# Editing a minibinder against a laminin IV type A domain-containing protein

The target, from Acidobacteriota: MPPTRSTAIAAGVLACLLGGRAPLRSQERTLIAHDFEGPTHGWLVSGDTGAAEPQVHASDGHPGGYISYADEALGETWYFRAPDCVLRALSAAEHGTLSYNLKQSADVVGIVEDDVVIVGPAGRLSFRFPTSPGTTWTPFSVTLAAGSGWRWNWNRPASEEQIHSVLANPTSLEIRGEYHTGPDEGGLDTVVLTAGGVSPRP

The 84-residue starting binder: GLSNEEVARRFYYYVSRNVPGFTAEDARIAREEALKESPEADPLVAAAYFYKEAAKHLEPESREEFRKHIERFARRLYERMYGQ

The site combined strands and loops of the target, including an acidic group (Asp48, Glu76, Glu174) and a loop carrying Trp154. The binder faced it mainly with helices 1 and 4. Every structure and binding effect described here was predicted by computation, not measured.

## 1. F73Y

Phe73, on binder helix 4, lay against the target's Asp48, Gly75 and Glu76. With tyrosine there, predicted affinity was higher, and the edit entered the working design. The ring kept its packing and gained a hydrogen bond to Asp48, so the added hydroxyl probably supplied a polar partner for a carboxylate already beside it.

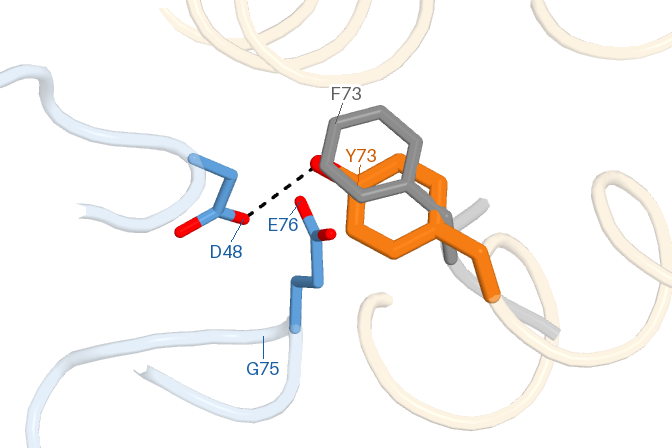
F73Y beside target Asp48, Gly75 and Glu76, with the old side chain gray, the new one orange and target residues blue. Here and below, any dashes link polar atoms that lie close in one sampled model; the text goes by what most predictions agree on, which may be fewer bonds.

## 2. R10G + Y14R

On binder helix 1, Arg10 formed a salt bridge with target Asp48, and Tyr14 rested on target Glu76. The double edit was predicted to bind far more weakly and was dropped. Gly10 scarcely reached Asp48. Arg14 took over that salt bridge, but the binder's Arg17 lost its own to Glu76. Relocating the charge apparently did not compensate, and glycine may also have loosened the helix.

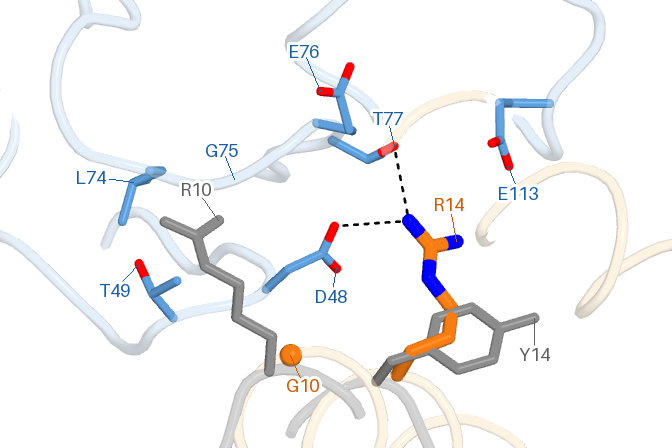
R10G + Y14R near target Asp48, Leu74 and Glu76.

## 3. R17N

Arg17, on binder helix 1, made salt bridges to the target's Glu76 and Glu174. Asparagine left predicted affinity essentially unchanged, and arginine stayed. Asn17 hydrogen-bonded to the backbone of target Gly47, which may have offset the lost charge pairs.

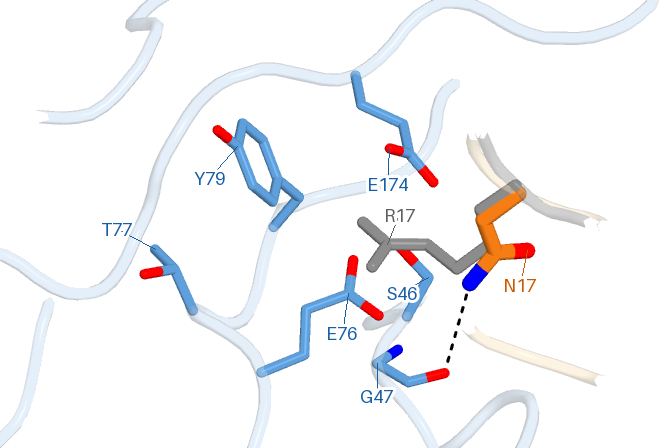
R17N with target Ser46, Gly47, Glu76 and Glu174.

## 4. R10Y + E61D

The binder's Arg10 paired with target Asp48, while Glu61 on helix 4 made a backbone hydrogen bond to target Asn155. This variant was inferior by the score and was set aside. Asp61 kept the backbone bond and formed a salt bridge with target Arg156. Tyr10 settled on target Thr49, and both it and binder Tyr73 were out of contact with Asp48. That loss was a plausible cause, though this step could not separate the edits.

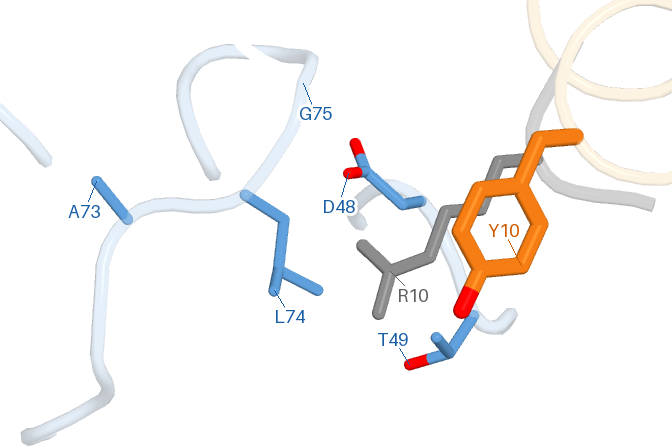
R10Y near target Asp48, Thr49 and Leu74.

## 5. Y13N

Tyr13, on binder helix 1, lay across the target's Asp48, Thr49 and Gly50. Asparagine was predicted to boost binding and was carried forward. Asn13 still touched Asp48 and now hydrogen-bonded to its backbone. A short amide probably suited this loop's exposed backbone better than a broad ring did.

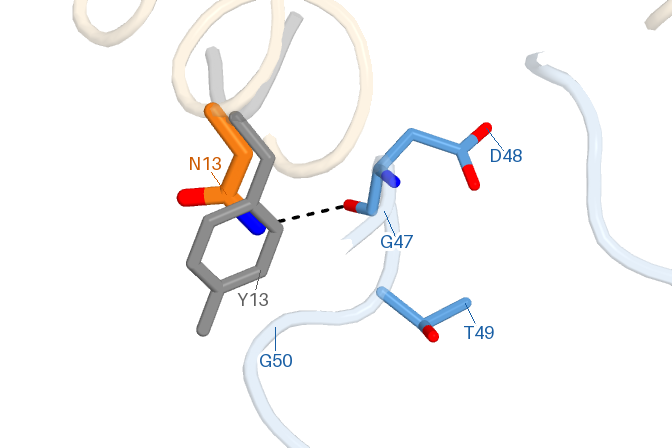
Y13N against the target loop from Gly47 to Gly50.

## 6. N18Y

Asn18, on binder helix 1, hydrogen-bonded to target Arg124 and leaned on target Trp154. Predicted affinity was much lower with tyrosine, so the working design kept asparagine. Tyr18 touched both residues but lacked the hydrogen bond, and neighboring contacts shifted. The position seemed to need a compact polar group more than extra surface.

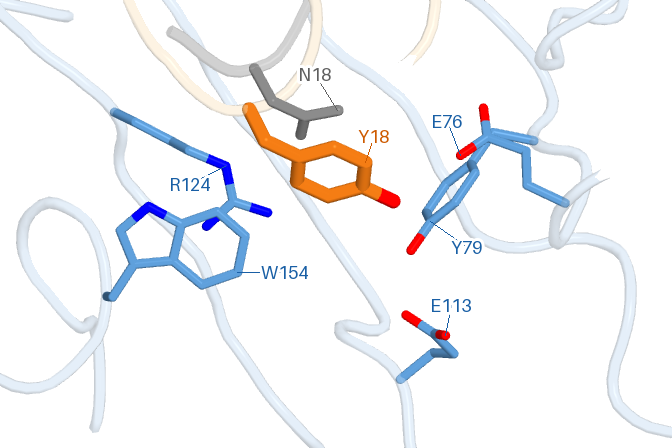
N18Y with target Arg124 and Trp154.

## 7. P20F

Pro20, in the loop after binder helix 1, sat on the target's Val119, Gly120, Pro121 and Gly123. The phenylalanine variant was predicted to bind more weakly and was not kept. Phe20 covered target Pro121 to Gly123 and reached Asn153, but binder Asn13 came away from target Asp48, and binder Ser62 lost its hydrogen bond to Asn153. The larger ring may have nudged the whole binder out of position.

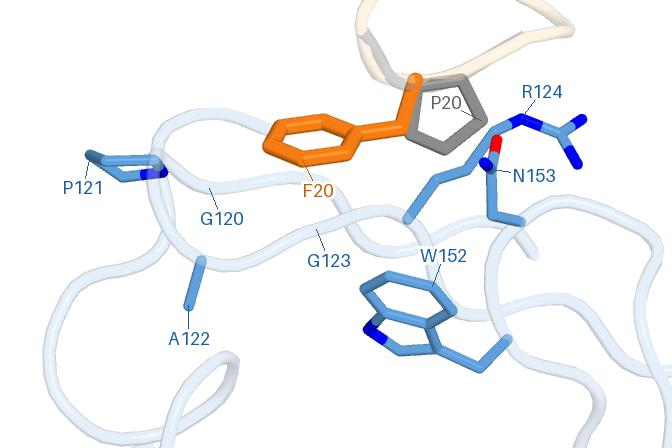
P20F near target Pro121, Gly123 and Asn153, with the old binder laid onto the new pose.

## 8. R17T + E61K

Besides its salt bridges, binder Arg17 now touched target Ser46 and Gly47, hydrogen-bonding to the serine. Binder Glu61 only grazed target Asn155. Together the edits were predicted to diminish binding greatly, and both were discarded. Lys61 made a backbone hydrogen bond to Asn155, while Thr17 merely brushed target Val119 and Glu174. Unlike asparagine, threonine found no replacement hydrogen bond, although a positive charge near target Arg156 could also have contributed.

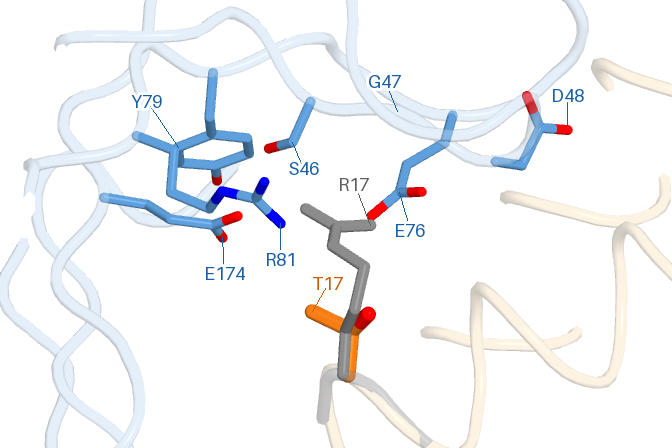
R17T with target Ser46, Glu76 and Glu174.

## 9. R76Q

Arg76, on binder helix 4, hydrogen-bonded to target Thr77 and paired with target Glu178. Glutamine was about level by the score, and the working design stayed as it was. Gln76 made only glancing contacts, which suggested that the arginine's bonds added little overall, perhaps because water competed for them.

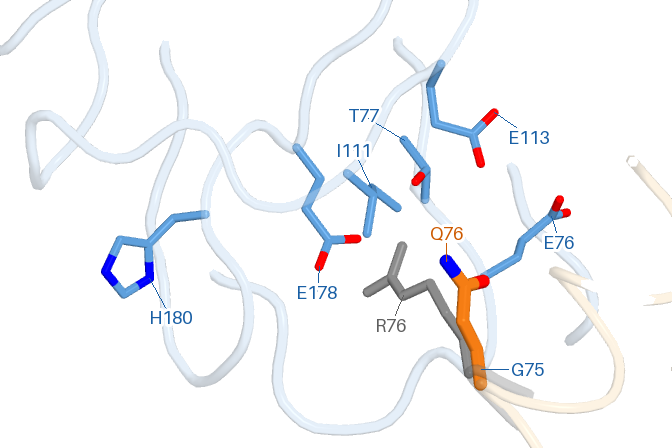
R76Q near target Gly75, Thr77 and Glu178.

## 10. R80E

Further along binder helix 4, Arg80 formed salt bridges with target Asp71 and Glu178, bonded to the backbone of Glu72 and lay on Ala73 and Leu74. Reversing its charge lowered predicted affinity, and the edit was rejected. Glu80 touched only target Gly75, and its carboxylate was probably unwelcome among these acidic residues.

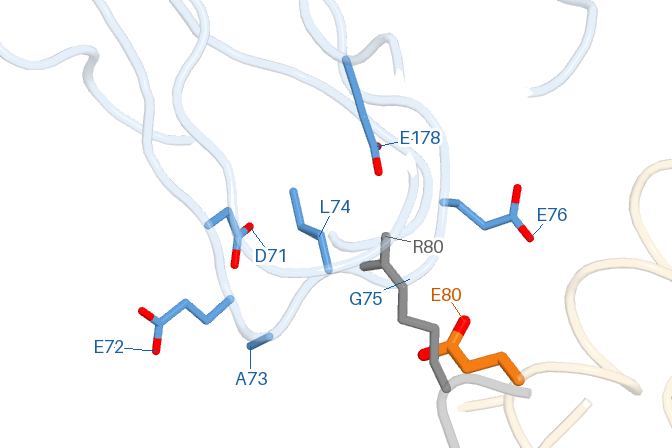
R80E with target Asp71, Leu74, Gly75 and Glu178.

## 11. N18R

Binder Asn18, bonded to target Arg124 and resting on Trp154, was changed to arginine. The result was far inferior by the score and was not retained. Arg18 gained a salt bridge to target Glu76 and a backbone hydrogen bond to Trp154, but the Arg124 bond disappeared, as did binder Asn13's hold on target Asp48. As with tyrosine, a larger side chain seemed to cost more than its new contacts returned.

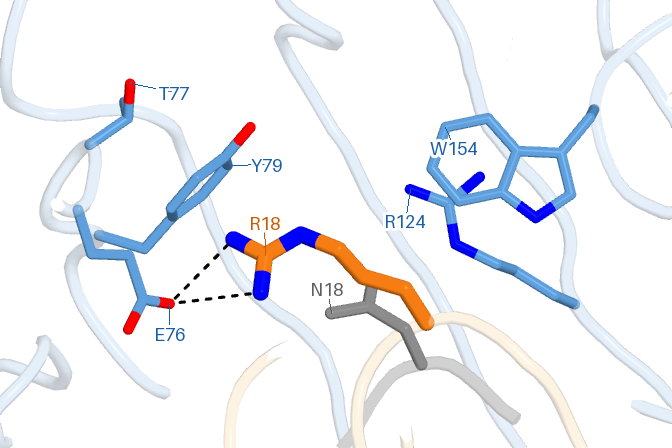
N18R with target Glu76, Arg124 and Trp154.

## 12. R10W

Tryptophan replaced binder Arg10, the salt-bridge partner of target Asp48. Predicted affinity fell sharply, so arginine remained. Trp10 lay on target Asp48 and Leu74 without a charge to offer, and binder Arg17 lost its pairing with target Glu174. Hydrophobic contact was apparently a poor substitute beside the carboxylate.

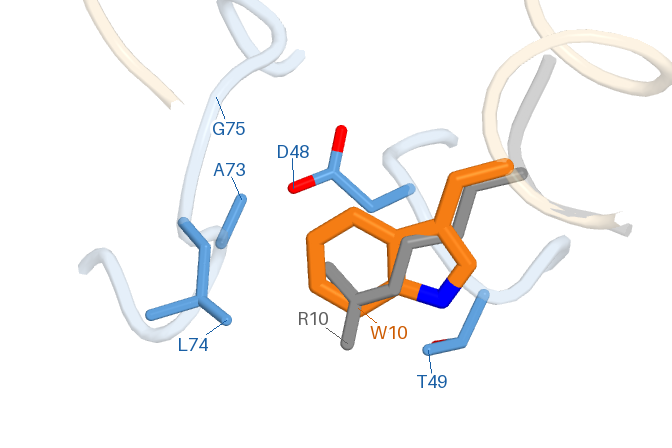
R10W near target Asp48 and Leu74.

## 13. N13D + R17V

Binder Asn13 bonded to the backbone of target Asp48, and binder Arg17 reached target Ser46, Gly47, Glu76 and Glu174. The pair of edits was far inferior by the score and was abandoned. The modelled complex was too uncertain for contacts to be read. Adding a negative charge and removing a positive one beside an acidic patch was a plausible cause, but neither edit could be singled out.

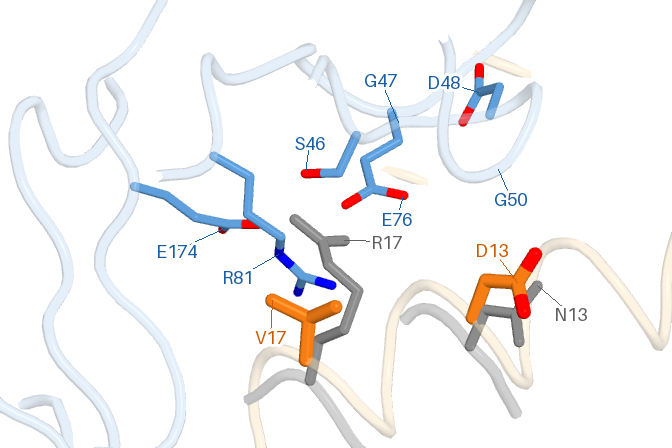
N13D + R17V near target Ser46, Asp48, Glu76 and Glu174.

## 14. R17W

Binder Arg17, with its bonds to target Ser46, Glu76 and Glu174, became tryptophan. The variant was predicted to bind much more weakly and was dropped. Trp17 rested on Ser46 alone. Since asparagine had been tolerated, albeit in an earlier working design, lost charge was unlikely to be the whole explanation. The bulky ring also formed no substitute polar bond.

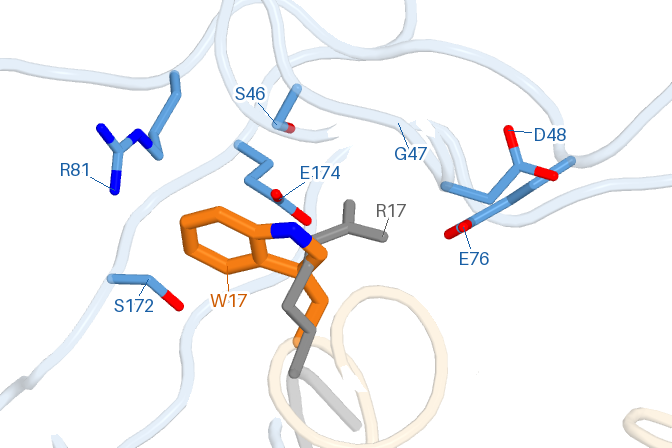
R17W with target Ser46, Glu76 and Glu174.

## 15. R10Y

Tyrosine again replaced binder Arg10 opposite target Asp48, this time alone. It was predicted to diminish binding severely and was not adopted. Tyr10 touched target Asp48 and Thr49, but the salt bridge was gone, along with binder Tyr73's hydrogen bond to Asp48 and binder Asn13's packing there. Arg10 thus appeared to support the whole cluster around that residue.

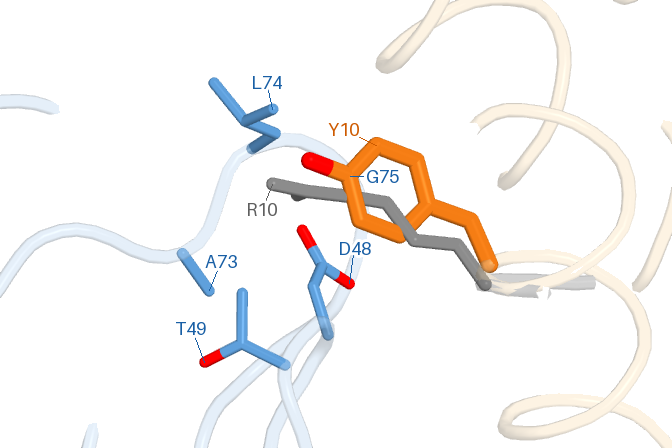
R10Y near target Asp48 and Thr49.

## 16. Y14F + L58F

Tyr14 on binder helix 1 rested on target Glu76, and Leu58, in the loop before helix 4, touched target Trp154. The double edit was predicted to bind more tightly and became the working design. Each phenylalanine kept its predecessor's partner. Nearby, binder Glu59 gained hydrogen bonds to target Trp152 and Asn153, and binder His69 gained one to Trp154. An aromatic neighbor may have seated the Trp154 loop better, but neither edit was tested alone.

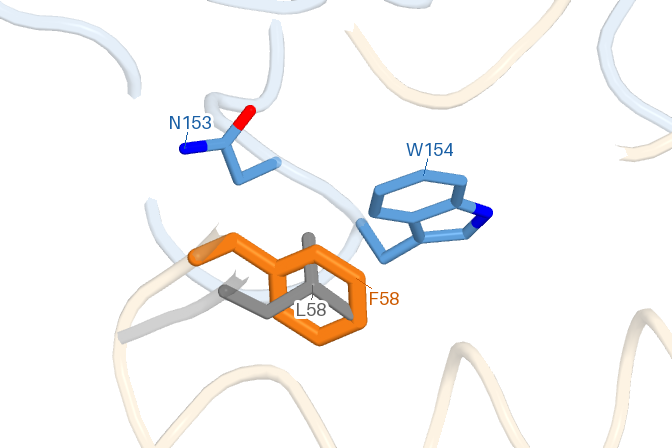
L58F with target Asn153 and Trp154.

## The final design

The best design carried Y13N + Y14F + L58F + F73Y. It was far superior to the start by the score, and its interface was predicted with confidence.

Final sequence: GLSNEEVARRFYNFVSRNVPGFTAEDARIAREEALKESPEADPLVAAAYFYKEAAKHFEPESREEFRKHIERYARRLYERMYGQ

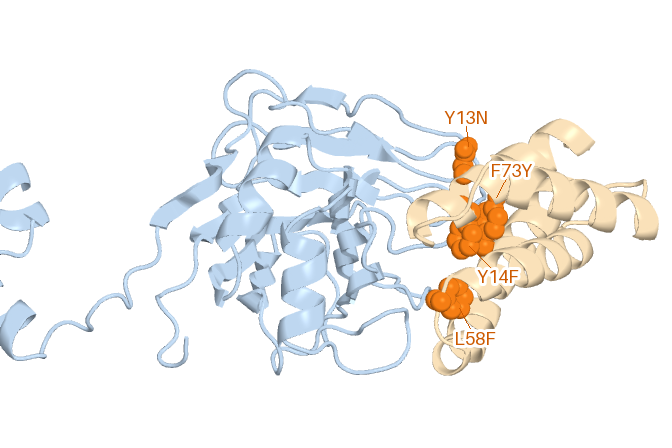
The final complex, target pale blue and binder pale orange, with side chains that differ from the start as orange spheres.

## What this target wants from a binder

The predictions favored surrounding target Asp48 with complementary binder groups: a positive charge at 10, a short amide at 13 and a tyrosine hydroxyl at 73. Binder position 17 did well with a polar side chain that found a partner, whether arginine or asparagine. Arginine was preferred to glutamate at binder position 80, whereas 76 tolerated glutamine.

Around target Arg124 and Trp154, the predictions favored a compact Asn18 on the binder, with Pro20 fitting the nearby stretch from target Val119 to Gly123. Binder Phe58, Glu65, Phe66 and His69 also met Trp154, and phenylalanines at 14 and 58 were favored as a pair.

They argued against aromatic rings at binder positions 10, 17, 18 and 20, arginine at 18, and added negative charge facing the target's acidic residues. New contacts often failed to raise predicted affinity when the arrangement around target Asp48 was disturbed.